Student: How does a small helical binder hold on to β-strands that offer a broad greasy surface with positive charges at one edge? The target is an opacity protein-like surface antigen from Dysgonomonas.

Target sequence: MKKGFLFIILISAITSNAFTQENKNSLQANVLYGSKIETVGFGLTFNLTGQKHEFSPSANFFLPKSGFKVTEINLDYHRLYGIKDRIKIFPIIGLALSNWNGDYVEDKTTKFGLNLGLGGRYNIDDRFHAGFQYKYSVMSNSGSQSAPMLTIGYKL

Starting 68-residue minibinder: SALRKPKRAALEFFKILYNNIDDEDIEDLIFHVKLYSDIFKAIDDEPDEEIDEEIERLYRAMLRRRDQ

Structure prediction before any mutation:
Amino acid sequence: MKKGFLFIILISAITSNAFTQENKNSLQANVLYGSKIETVGFGLTFNLTGQKHEFSPSANFFLPKSGFKVTEINLDYHRLYGIKDRIKIFPIIGLALSNWNGDYVEDKTTKFGLNLGLGGRYNIDDRFHAGFQYKYSVMSNSGSQSAPMLTIGYKL
Amino acid sequence: SALRKPKRAALEFFKILYNNIDDEDIEDLIFHVKLYSDIFKAIDDEPDEEIDEEIERLYRAMLRRRDQ
């Protein structure tokens, strides 16, 4: 048991050294609220981060509400602007694919959408960042949704 | 208008960027403001003239800064 924990720590340390470049990819946990879904969601993002540009595939899973279960996959682009020493803010443009699964067979649907958004990120230290995003999604054959999101990321 | 809040949020966000970026980044900012404006125009069924005019004023200020 303790040996498995030490092995994980050792692998993490080796991986961190192998990726000590200035381009810091990160794994991110998301908590968000979907205004159309009317419930809280949780998810993961993998940030592929360059100097000015970032590509952020994500998957979010919303808690069931009123007989619906929603899963969302996004591919977002961020243009990063450093405005302070530890603060980056960024416009967001992306694509979304969401699956709505209801209690009745006729309520199941998949929607494709366009994301427009804004984000901010505070670089806490060499390993962690925290942030906020506000995304507006326009979905095919349906209305739009606003989704405020809080994030915590671990730099790889 | 359903887009009033998103447009207002975007406007204030881009104002913050405009006031805090270096001149070398103004071209990228112009691109994003135009892209947001074009997308908002394509999807807004009930445009708000006041917010749209504020966005246009910001866009023109960015163009003047680029050309100086």

Tutor: It has to cover the nonpolar surface and also suit the polar groups. Here, binder helices 1 and 2 lie against the strands. All the structures and binding outcomes we discuss are computed, not measured.

Student: In helix 1, binder Phe13 rests on target Ile89, Phe90, Pro91 and Leu118. Is complex formation favoured or disfavoured by F13Y?

Tutor: Disfavoured, in the prediction. Tyrosine keeps those neighbours and hydrogen-bonds to the backbone of target Phe90 and Gly119, but binder Ala9 and Tyr36 lose contact with target Tyr134 and Pro91, respectively. Accommodating the hydroxyl may cost more than its bonds repay.

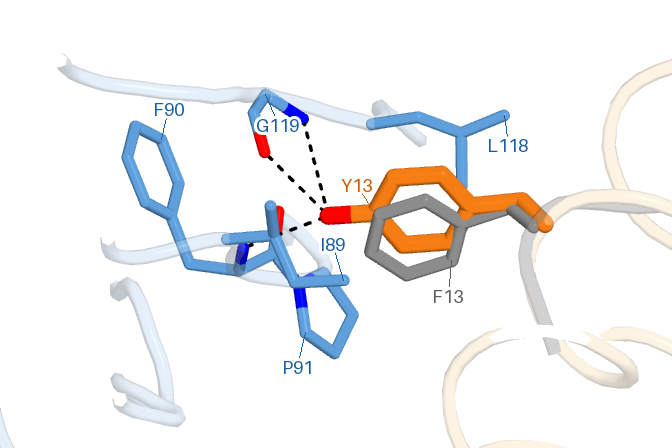
F13Y near target Ile89, Phe90, Pro91, Leu118 and Gly119, with the old side chain gray, the new one orange and target residues blue. These views use one predicted model apiece and draw its polar contacts as dashes; the discussion ignores those that don't recur across predictions.

Student: Binder Asp28, in helix 2, forms a salt bridge with target Arg79. Will the target be bound less tightly after D28Y?

Tutor: Yes, much less tightly, by prediction. The mutant has no reliable modelled position on the target. The ring is probably too bulky here.

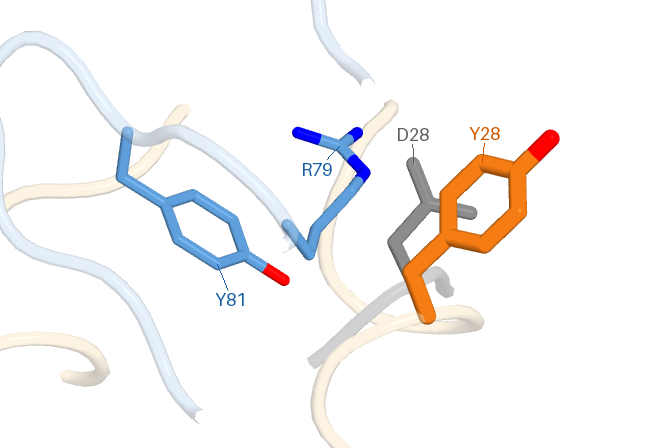
D28Y with target Arg79 and Tyr81.

Student: Does D28S, which also gives up that salt bridge, disrupt association?

Tutor: No, predicted association is strongly promoted, and this becomes the best design so far. Ser28 hydrogen-bonds to target Arg79 and Tyr81, and binder Asp25 now touches Tyr81. Taken with the tyrosine result, this suggests that a small polar group matters more here than a charge.

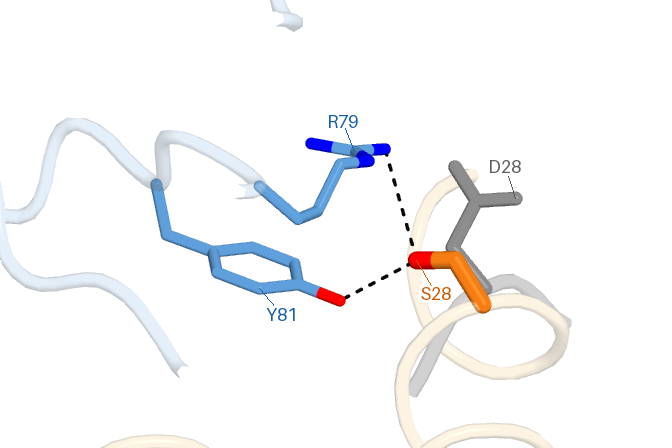
D28S with target Arg79 and Tyr81.

Student: With Ser28 in place, Phe13 still sits on the same nonpolar patch. Can I order F13Y now without worrying about losing binding?

Tutor: No, binding is expected to drop sharply. Tyr13 again bonds to the backbone of target Phe90 and Gly119, and also presses against Gly119. Extra hydrogen bonds need not help, perhaps because the longer side chain fits poorly.

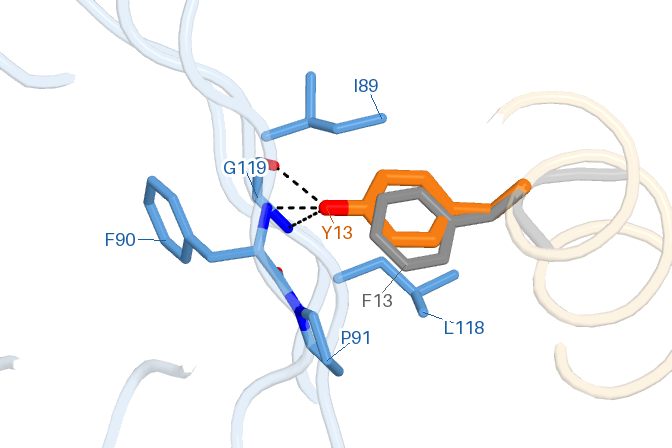
F13Y near target Ile89, Phe90, Pro91, Leu118 and Gly119, with the old binder laid onto the new pose.

Student: Binder Ile43, in helix 2, touches target Val138. Is binding worse or better with I43R?

Tutor: Far worse, as modelled. Arginine still touches Val138 and bonds to the backbone of target Ser142. Binder Phe40 gains target Tyr136, but binder Leu3 loses it, and binder Tyr36 leaves target Ile93. A long charged side chain may unsettle the nonpolar packing.

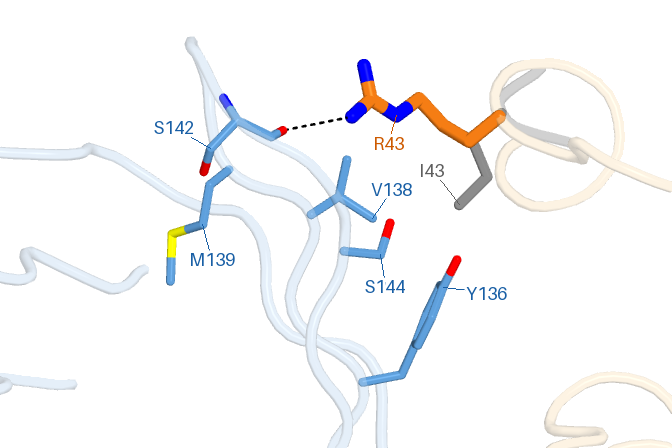
I43R near target Tyr136, Val138 and Ser142.

Student: Binder Ala2, in helix 1, has no lasting contact with the target. Does A2K favour or disfavour the complex?

Tutor: Neither; predicted formation is essentially unaffected, so Ala2 stays. Lysine finds no steady partner either, which probably explains the indifference.

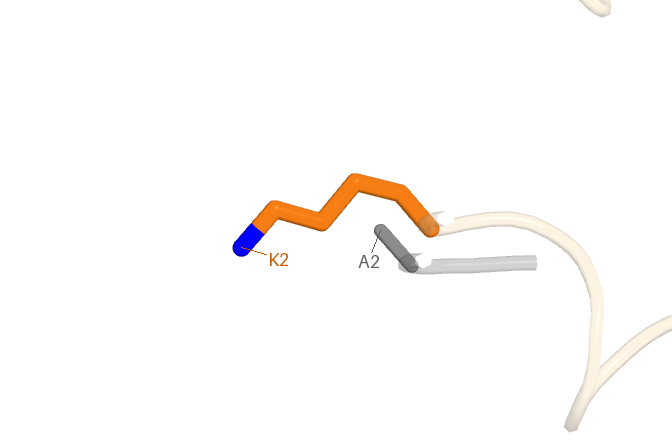
A2K, with no target residue close enough to draw.

Student: Binder Leu35, in helix 2, leans on target Ile93. Does L35V loosen the hold?

Tutor: No, the computed hold is about equally tight, and Leu35 stays. Valine still reaches Ile93, so a shorter nonpolar side chain seems sufficient.

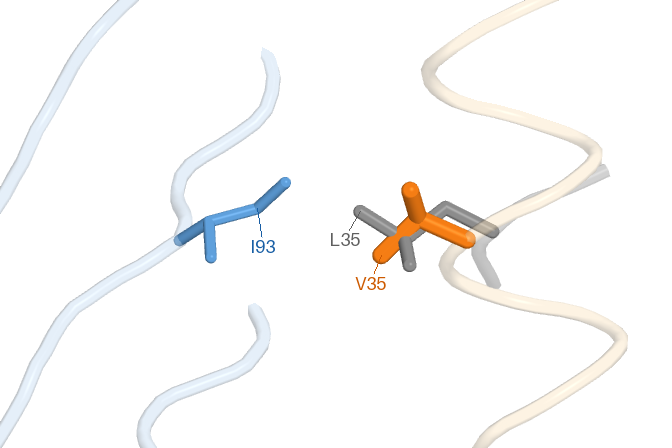
L35V with target Ile93.

Student: Its neighbour Tyr36 covers target Pro91, Ile93 and Leu116 and hydrogen-bonds to the backbone of Ile92 and Gly117. Does Y36D disrupt association?

Tutor: No, predicted association is about the same, and Tyr36 is kept. Aspartate only grazes Leu116, and binder Phe14 loses target Pro91. The contacts don't explain why so much can go at so little cost.

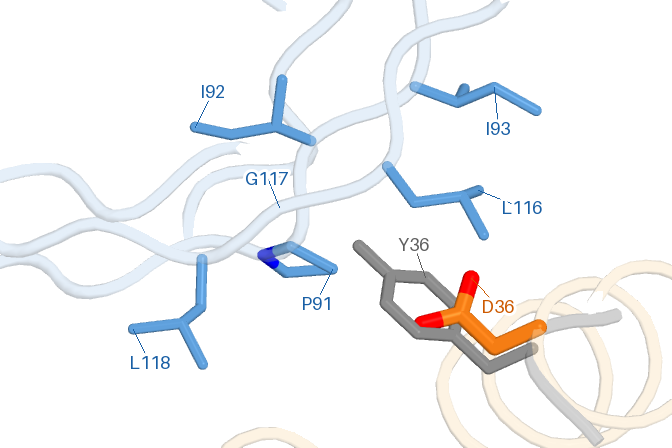
Y36D near target Pro91, Ile92, Ile93, Leu116 and Gly117.

Student: Binder Pro6, in helix 1, lies against target Tyr136. Can I order P6N without risking binding?

Tutor: No, the prediction is that binding drops. Asparagine touches target Tyr134 and Tyr136 and hydrogen-bonds to Ser146. A polar amide may shed water among those rings without enough in return.

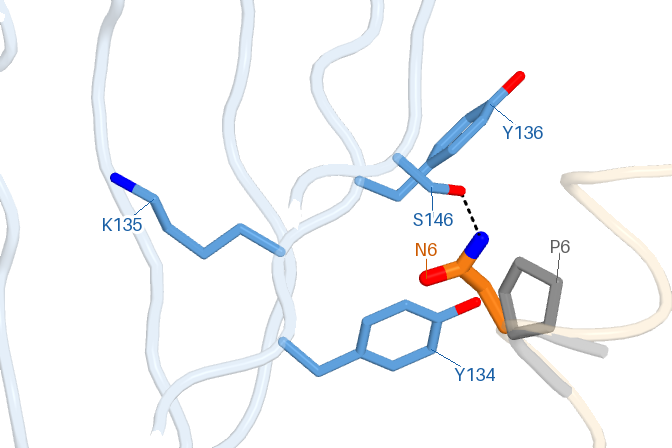
P6N near target Tyr134, Tyr136 and Ser146.

Student: Back to binder Phe13, on target Ile89, Phe90, Pro91 and Leu118. Is binding worse or better with F13T?

Tutor: Better, by prediction, making this the best design so far, with Ser28 and Thr13. Threonine touches only Leu118, and binder Phe14 loses target Pro91, but binder Pro6 gains target Tyr134 and binder Leu29 gains target Tyr81. Since tyrosine fared worse than phenylalanine, less bulk here may let the helices settle more comfortably.

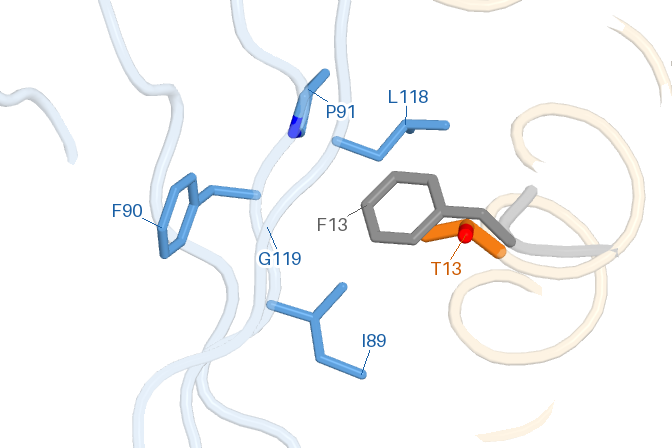
F13T near target Ile89, Phe90, Pro91 and Leu118.

Student: Binder Tyr36 now touches target Pro91, Ile93, Leu116, Gly117 and Leu118, and keeps its backbone hydrogen bonds. Is complex formation favoured or disfavoured by Y36L?

Tutor: Strongly disfavoured in the model, which yields no trustworthy arrangement of the pair. Leucine loses the ring and hydroxyl, but so did the tolerated aspartate. That mutant still had Phe13, so Tyr36 may matter more once the other ring is gone, though these mutants cannot establish that.

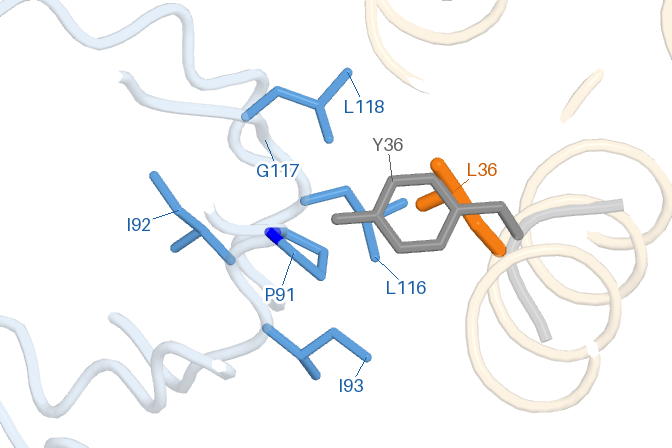
Y36L near target Pro91, Ile92, Ile93, Leu116, Gly117 and Leu118.

Student: Binder Asp25, in helix 2, forms salt bridges with target Lys52 and Arg79 and touches Tyr81. Will the target be held less tightly after D25W?

Tutor: Yes, predicted binding is far weaker, and the binder cannot be placed with confidence. A large neutral ring is probably a poor substitute for a carboxylate between positive groups.

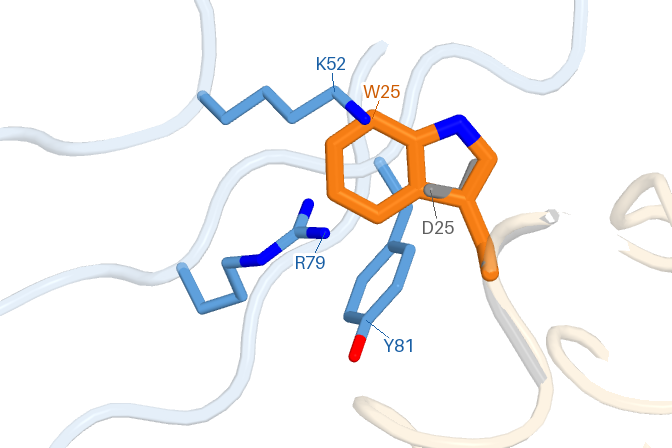
D25W near target Lys52, Arg79 and Tyr81, with the mutant laid onto the earlier design's pose.

Student: Binder Leu17, in helix 1, nestles against target Tyr81 and Ile89. Does L17Y disrupt association?

Tutor: Yes, predicted association is severely disrupted, with no dependable structure for the complex. A space that suits leucine may not take a longer, rigid ring with a polar tip.

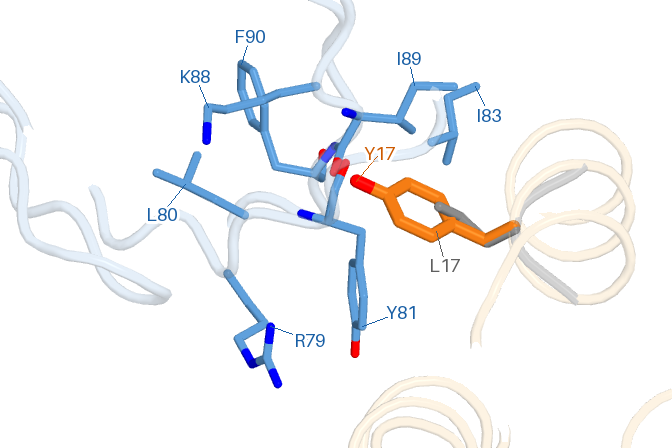
L17Y near target Tyr81 and Ile89, with the mutant laid onto the earlier design's pose.

Student: Returning to binder Asp25 and its salt bridges with target Lys52 and Arg79, can I order D25Y without worry?

Tutor: No, expect a large loss of binding. Again the binder's placement is uncertain. Tyrosine can hydrogen-bond, but like tryptophan it adds bulk and removes the charge, and either could be responsible.

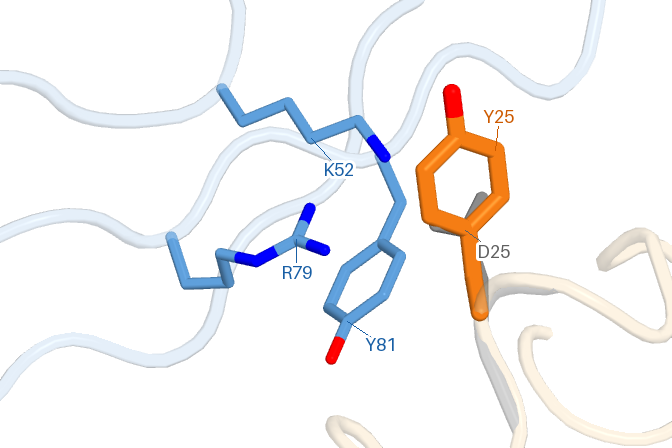
D25Y near target Lys52, Arg79 and Tyr81, with the mutant laid onto the earlier design's pose.

Student: Binder Phe40, in helix 2, sits against target Leu116. Is binding worse or better with F40V?

Tutor: Much worse, as computed. Valine hardly reaches Leu116, and binder Tyr36 loses target Pro91, Ile93 and its bond to the Ile92 backbone. The phenyl ring may help brace Tyr36, one helical turn away.

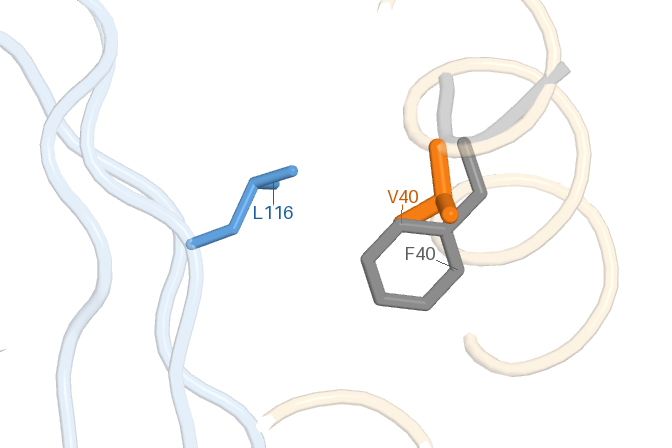
F40V with target Leu116.

Student: Binder Pro6 now touches both target Tyr134 and Tyr136. Does P6F favour or disfavour the complex?

Tutor: It favours it in the prediction, giving the best design so far, with Phe6 joining Thr13 and Ser28. The ring keeps both tyrosines and extends to target Leu116, Gly117 and Leu118. Given the setback with asparagine, this spot seems to reward nonpolar coverage.

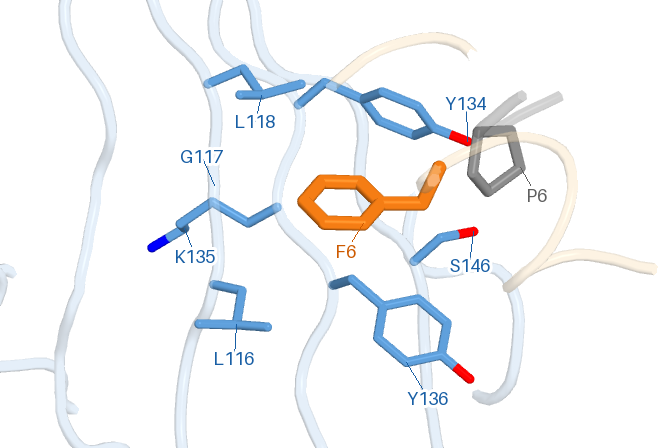
P6F near target Leu116, Gly117, Leu118, Tyr134 and Tyr136.

Student: Binder Asp25 still pairs with target Lys52 and Arg79 and touches Tyr81. Will the target be bound less tightly after D25E?

Tutor: No, about equally tightly by prediction, so Asp25 stays. Glutamate keeps the Arg79 salt bridge and the Tyr81 contact, but not the bridge to Lys52. Set against the aromatic replacements, this suggests that an acid facing Arg79 is what counts.

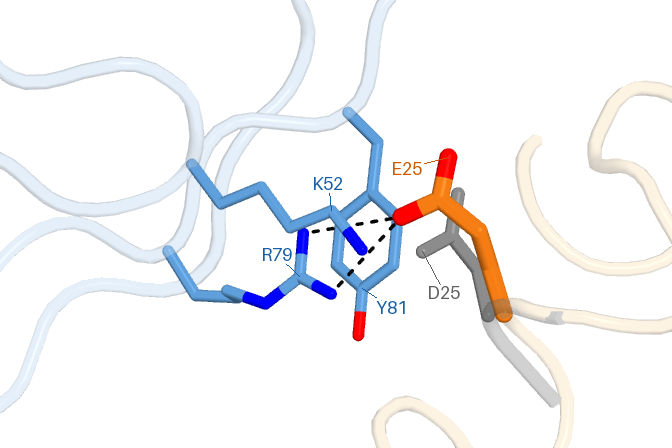
D25E near target Lys52, Arg79 and Tyr81.

Student: Which design is best overall?

Tutor: The one combining D28S, F13T and P6F. It is predicted to bind far better than the start, with a confidently modelled interface.

Final sequence: SALRKFKRAALETFKILYNNIDDEDIESLIFHVKLYSDIFKAIDDEPDEEIDEEIERLYRAMLRRRDQ

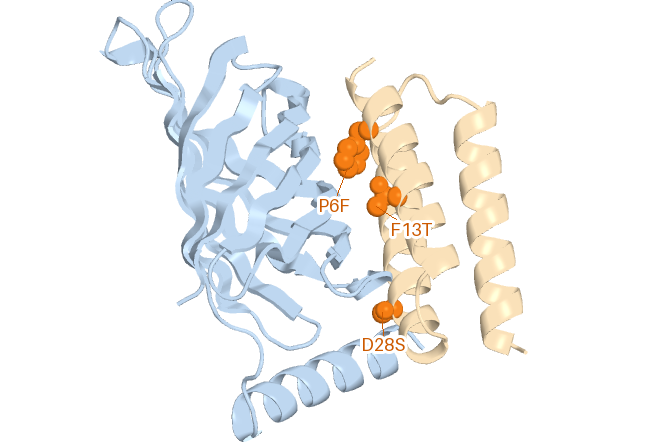
The final complex, with the target pale blue, the binder pale orange and side chains that differ from the start as orange spheres.

Student: So what does this target want from a binder?

Tutor: At the charged edge, the predictions favour an acid at binder position 25, facing target Arg79, and a small hydrogen-bonding serine at 28, meeting Arg79 and Tyr81.

On the greasy surface, they favour phenylalanine at binder position 6, spanning target Leu116, Leu118, Tyr134 and Tyr136, with a compact threonine at 13. They also favour keeping binder Leu17 against target Tyr81 and Ile89, and Ile43 against target Val138. Binder Tyr36 is worth keeping despite the puzzling aspartate result, as is Phe40, whose role may be indirect since it makes no steady target contact in the final model. Position 35 tolerates valine, and position 2 lysine.

The predictions argue against tyrosine at binder positions 13, 17, 25 and 28, tryptophan at 25, leucine at 36 and valine at 40. They also discourage asparagine at 6 and arginine at 43, where new hydrogen bonds do not appear to make up for putting a polar group into nonpolar packing.